Nanobody design against a RusA family endodeoxyribonuclease

A helical leucine, met by side chains from all three loops of the starting nanobody, marks this site on the target, a RusA family crossover junction endodeoxyribonuclease. All structures and effects on binding described here are computed predictions, not laboratory measurements.

Target sequence: MEIETIYGQVIAKANNYQAVPGKDGQKRIIKNDRIREYEKSFCLQCKKYRGRRISGRFKLFIRVWHGSIRFDLDNALKTILDCLQMVEAITNDSLCFEIHAEKRIDQRNPRVEFGLEEINEQKNIFSQNKAI

Starting nanobody: EVQLVESGGGLVQAGGSLGLSCSASGLRFRLYIYGWYRQAPGKQREFVARIWLTGSTDYADTVKGRFTISRDNAKNTVYLQMNSLKPEDTAVYYCSSQWDLDTVYWGQGTLVTVSS

Structure prediction before any mutation:
Amino acid sequence: MEIETIYGQVIAKANNYQAVPGKDGQKRIIKNDRIREYEKSFCLQCKKYRGRRISGRFKLFIRVWHGSIRFDLDNALKTILDCLQMVEAITNDSLCFEIHAEKRIDQRNPRVEFGLEEINEQKNIFSQNKAI
Amino acid sequence: EVQLVESGGGLVQAGGSLGLSCSASGLRFRLYIYGWYRQAPGKQREFVARIWLTGSTDYADTVKGRFTISRDNAKNTVYLQMNSLKPEDTAVYYCSSQWDLDTVYWGQGTLVTVSS
Repeated sequence: MEIETIYGQVIAKANNYQAVPGKDGQKRIIKNDRIREYEKSFCLQCKKYRGRRISGRFKLFIRVWHGSIRFDLDNALKTILDCLQMVEAITNDSLCFEIHAEKRIDQRNPRVEFGLEEINEQKNIFSQNKAI
Repeated sequence: EVQLVESGGGLVQAGGSLGLSCSASGLRFRLYIYGWYRQAPGKQREFVARIWLTGSTDYADTVKGRFTISRDNAKNTVYLQMNSLKPEDTAVYYCSSQWDLDTVYWGQGTLVTVSS
């Protein structure tokens, strides 16, 4: 299984908005497009899995190095699956049947490390039992 | 490997319009990032416009509102529509194709001359 590293802080959709002072001192919500910038960076860095078009059921193995404990692991997984579909590493994120994920903290060098493995019917754990 | 051929350059009056095309050869056209750059005589090559896999676009401040980049995945072609042309837009225009940070292909360029 090949491991790919994508540098940068993974951005979730919730991180795409911020409150700023508005007219009359009231808060208003604006879109800051952080997720769009992450997606562009992902496109420039993803080379091992780009265009592989894994079309069967698959497993995702991933370690997410967040820059702060504030960032959630589960939100990061959605962003990464969307990016994998965007670069056609996979054909459809609904075919992700297993996720093996870890959250780590690296304030200096936020990043993700991941690999993909296609699921083969002969590797089904329920099919490995001895004959009874 | 990608080969890029620009076309559509020429002489145009200030205030006029001109459309450039970039024909790409090679596999997986839709997976590349495409851009336009330009180089005036005696100057460094500068960024003009970029179009991402998603259709998202970026523009240099000097061309925003006047230039439009687009792509046609069925024809393997990238376009640059240039409106409200100025003499300072005079340059050789280059198409680029980028797979990742390390992999960039360039065309031979097409000359655009904007006369006052």

Numbering runs sequentially along each chain rather than following an antibody scheme. Each candidate makes one replacement in the baseline, the best nanobody so far, and is compared with it.

The first candidate is p.Arg28Gly in CDR1, where the arginine rests on target Gly51 and hydrogen-bonds to its backbone. Predicted binding is greatly reduced. No reliable pose emerges, but glycine cannot supply those side-chain contacts and may also loosen the loop.

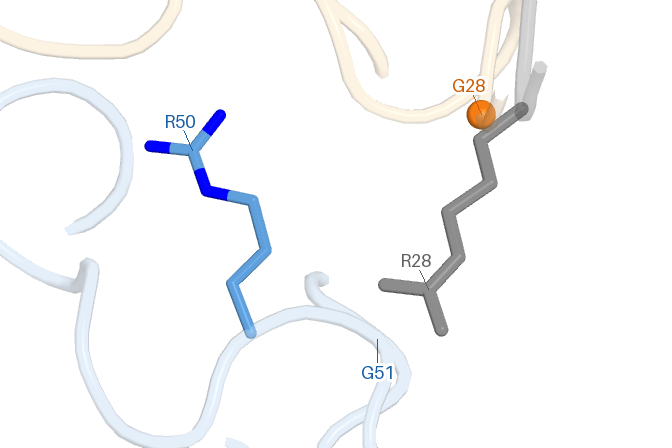
The p.Arg28Gly site with target Arg50 and Gly51; close-ups show the old side chain in gray, the new in orange and target residues in blue. In every panel, a dashed line is a polar contact in that particular model; the description keeps to bonds found in a majority of the models.

Also in CDR1, p.Leu31Asn replaces a leucine that touches target Glu88 while its backbone hydrogen-bonds to target Arg50. This is predicted to impair binding severely. The pose is uncertain; a polar amide probably substitutes poorly for leucine's nonpolar surface.

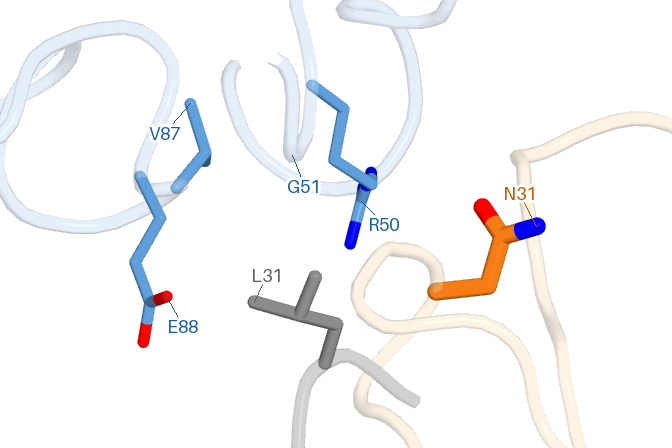
Replacement p.Leu31Asn overlaid on the baseline pose, with target Arg50, Gly51, Val87 and Glu88.

In CDR2, p.Leu53Glu changes a side chain lying against target Cys43 and Val87. Predicted binding falls sharply. The nanobody cannot be placed confidently, plausibly because burying a charge on this hydrophobic patch is costly.

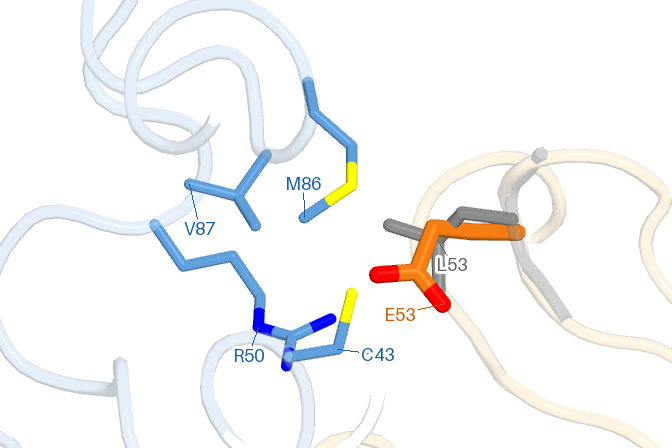
Replacement p.Leu53Glu overlaid on the baseline pose, with target Cys43, Arg50, Met86 and Val87.

CDR3's Asp102 forms a salt bridge with target Lys47. With p.Asp102Pro, predicted binding is much reduced, and no dependable pose remains. Proline removes the charge, but it also restricts the backbone, so a distorted loop may be the cause.

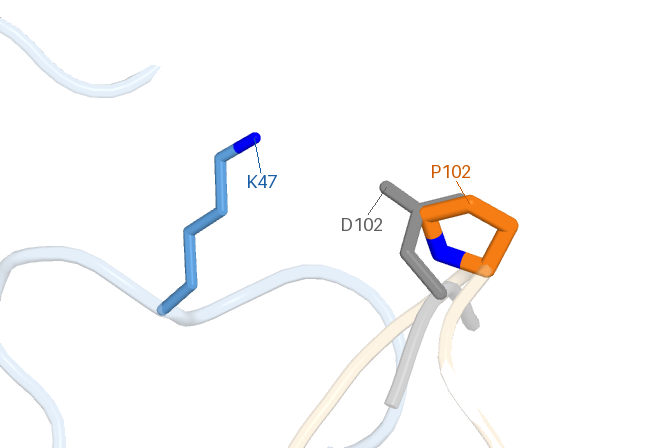
Replacement p.Asp102Pro beside target Lys47.

Candidate p.Leu53Arg returns to the CDR2 leucine on target Cys43 and Val87. It is predicted to impair binding heavily. Its contacts are unresolved, but the poor showing of both charges suggests that this patch prefers a nonpolar partner.

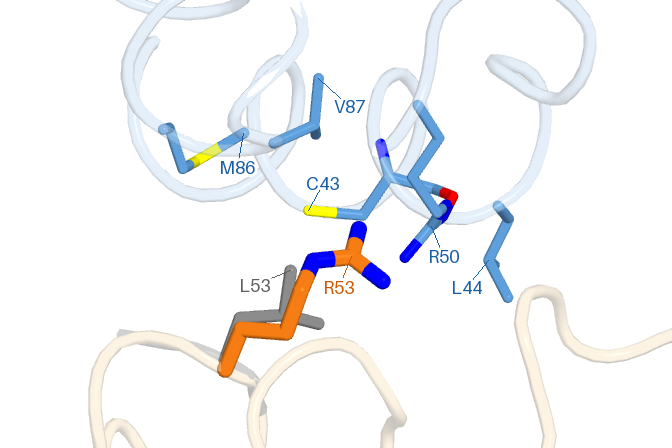
Replacement p.Leu53Arg overlaid on the baseline pose, with target Cys43, Leu44, Arg50, Met86 and Val87.

Next door, p.Thr54Ser trims a methyl group from the threonine touching target Met86. Predicted binding is essentially unchanged, and the baseline stays. Serine makes no persistent contact, so threonine's small contact probably contributes little.

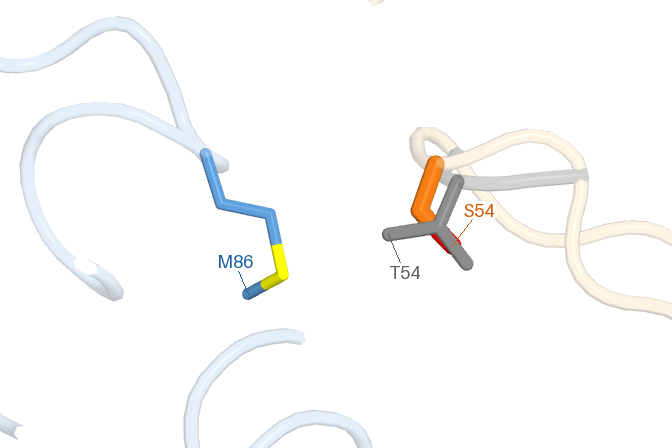
Replacement p.Thr54Ser beside target Met86.

In CDR3, p.Gln98Glu puts an acid in place of the glutamine resting on target Leu44. Predicted binding is reduced. Glutamate has no steady partner, and the backbone hydrogen bond between binder Leu101 and target Leu44 disappears. A charge beside this hydrophobic residue may shift the loop.

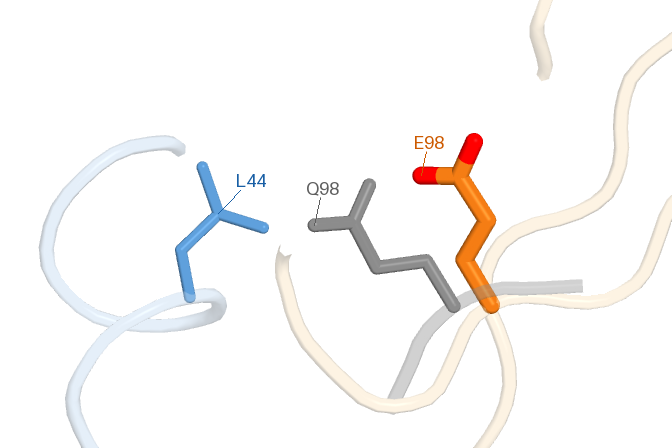
Replacement p.Gln98Glu beside target Leu44.

Candidate p.Arg30Met alters a CDR1 arginine that lies against target Glu88 and forms a salt bridge with it, close to the like charge of target Arg53. Predicted binding drops steeply. There is no trustworthy pose, but the salt bridge seems to outweigh any nearby repulsion.

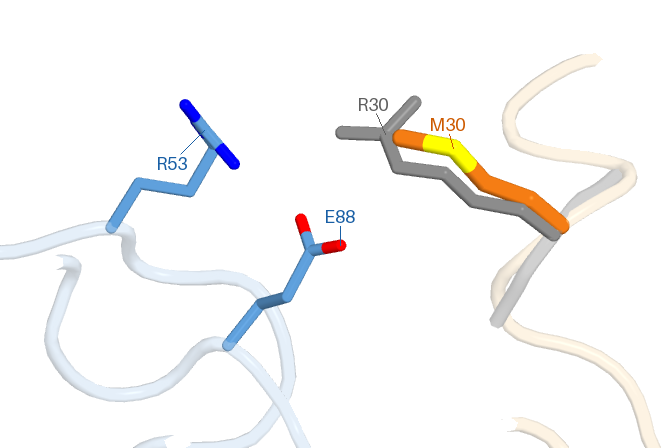
Replacement p.Arg30Met with target Arg53 and Glu88.

With p.Asp100Ser, CDR3 exchanges an aspartate that leans on target Lys47. Predicted binding stays about level, and the replacement is not kept. Serine still touches that lysine and binder Trp99 now reaches it too, while binder Leu53 loses target Val87. The negative charge appears dispensable here.

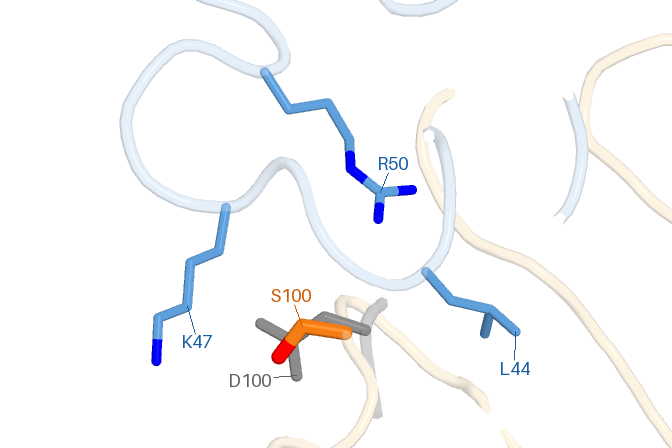
Replacement p.Asp100Ser with target Leu44, Lys47 and Arg50.

Candidate p.Arg30Thr puts a short polar residue in place of the arginine paired with target Glu88. It is predicted to impair binding. Threonine only grazes that glutamate, though binder Leu31 gains contact with target Gly51. The missing salt bridge is again the likely cost; the contacts do not establish why methionine fares worse.

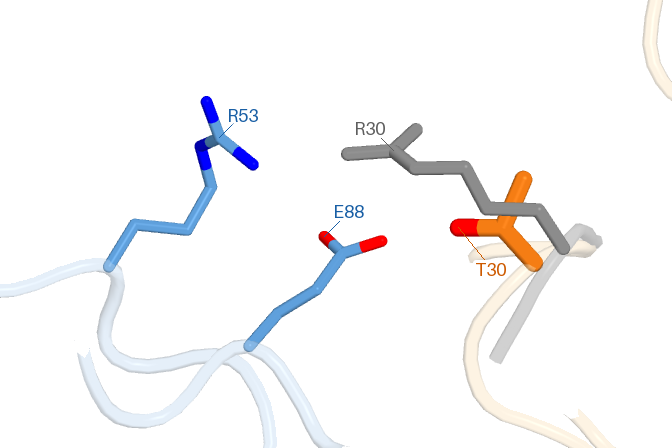
Replacement p.Arg30Thr with target Arg53 and Glu88.

An aromatic ring takes over from the leucine on target Cys43 and Val87 in p.Leu53Tyr. Predicted binding is reduced. Tyrosine touches the same residues, so contacts alone do not explain this. Its bulk or hydroxyl may suit the patch less well than a compact aliphatic group.

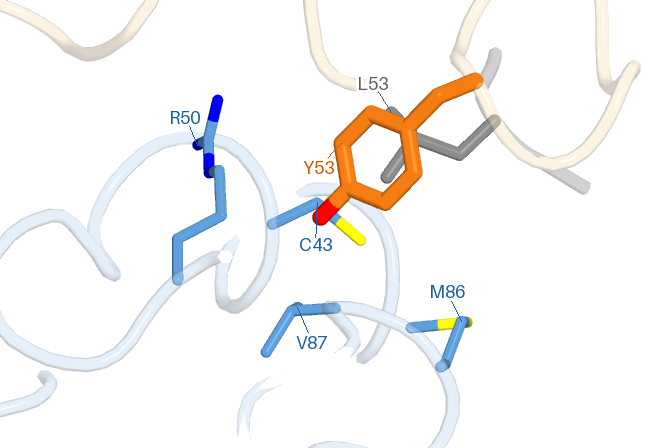
Replacement p.Leu53Tyr with target Cys43, Arg50, Met86 and Val87.

In CDR3, p.Trp99Phe replaces a tryptophan that lies against target Arg50 and hydrogen-bonds to it through the binder backbone. Predicted binding is improved, and this candidate becomes the baseline. Phenylalanine keeps both interactions and adds target Lys47, perhaps because the smaller ring fits better against the two long basic side chains. Elsewhere, binder Leu31 gains target Gly51 and binder Trp52 loses target Cys43.

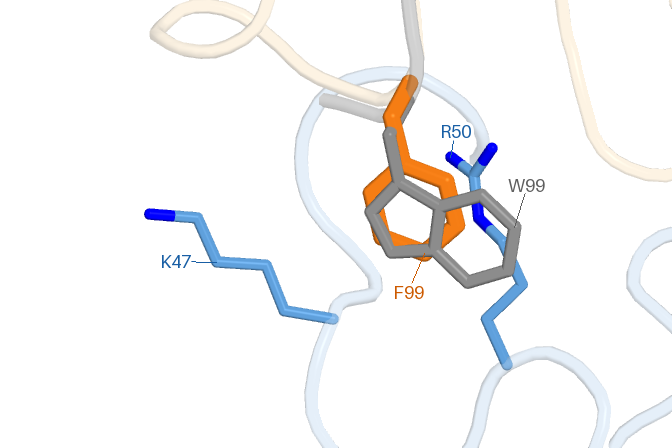
Replacement p.Trp99Phe with target Lys47 and Arg50.

On that baseline, p.Thr54Trp enlarges the CDR2 residue whose only partner is target Met86. It is predicted to improve binding greatly and is carried forward. Tryptophan spans target Glu39, Lys40, Cys43 and Met86, and binder Trp52 regains target Cys43. The broad ring probably buries helix surface that neither threonine nor serine can reach.

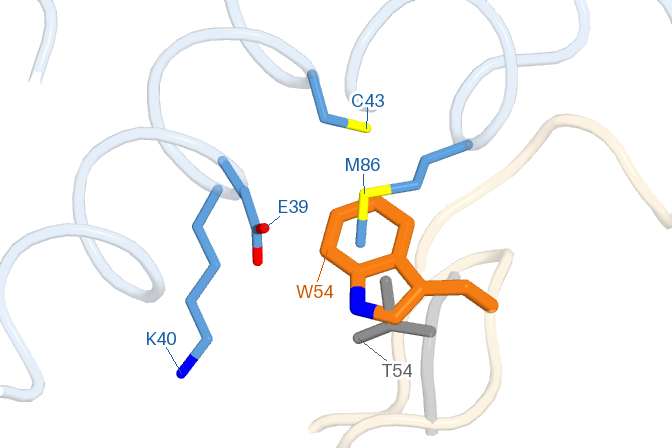
Replacement p.Thr54Trp with target Glu39, Lys40, Cys43 and Met86.

Further along CDR2, p.Ser56Asp changes a serine that just brushes target Lys40. Predicted binding hardly moves, so serine stays. Aspartate forms a salt bridge with target Arg36, whose benefit may be offset by the cost of stripping water from both charges.

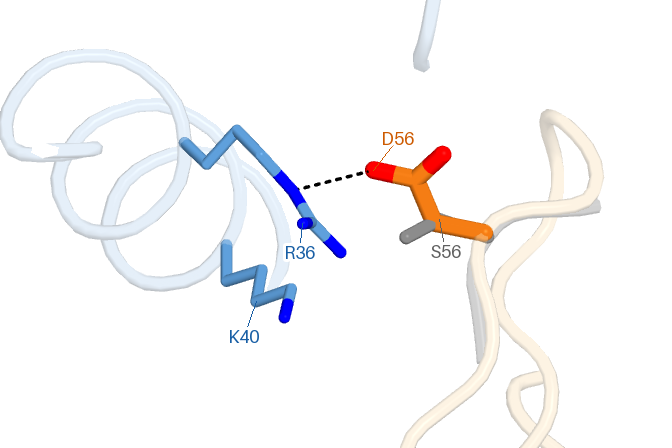
Replacement p.Ser56Asp with target Arg36 and Lys40.

Candidate p.Asp102Asn neutralizes the CDR3 aspartate paired with target Lys47. Predicted binding is about the same, and the baseline is retained. Asparagine scarcely reaches the lysine, suggesting that this bridge matters little and that proline's earlier penalty comes from its backbone constraints.

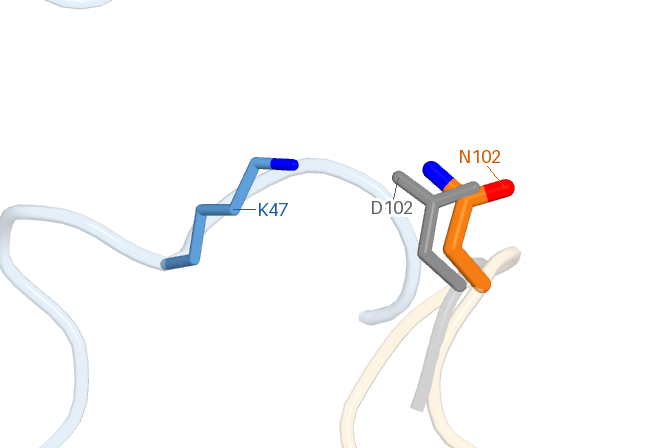
Replacement p.Asp102Asn beside target Lys47.

The best design overall is p.Trp99Phe + p.Thr54Trp, with a confidently modelled interface and predicted binding far better than at the start.

Final sequence: EVQLVESGGGLVQAGGSLGLSCSASGLRFRLYIYGWYRQAPGKQREFVARIWLWGSTDYADTVKGRFTISRDNAKNTVYLQMNSLKPEDTAVYYCSSQFDLDTVYWGQGTLVTVSS

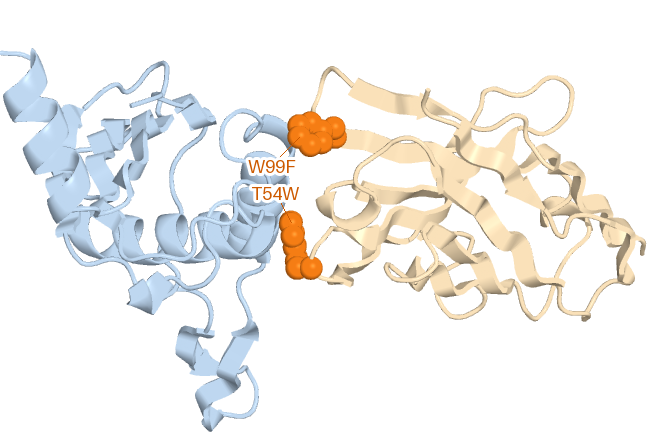
The whole final complex, with the target pale blue, the binder pale orange and the side chains from p.Trp99Phe + p.Thr54Trp as orange spheres.

The predictions favor a binder that covers the target helix with hydrophobic side chains. In CDR2, that means a large aromatic at position 54, reaching from target Glu39 to Met86, and leucine at 53 against target Val87. In CDR3, phenylalanine is preferred to tryptophan at 99, and neutral glutamine to glutamate at 98. Binder Ile33, Trp52 and Leu101 surround target Leu44, and binder Asp58 pairs with target Lys40, though no candidate tests these positions. In CDR1, the predictions favor Arg28 for the backbone of target Gly51, Arg30 for target Glu88, and nonpolar Leu31 against both.

The changes to avoid in the binder are charge or tyrosine at 53, an acid at 98, proline at 102, and loss of those CDR1 side chains. Salt bridges differ in predicted value: the one from binder position 30 appears important, whereas adding one at 56 or removing one at 102 makes little difference.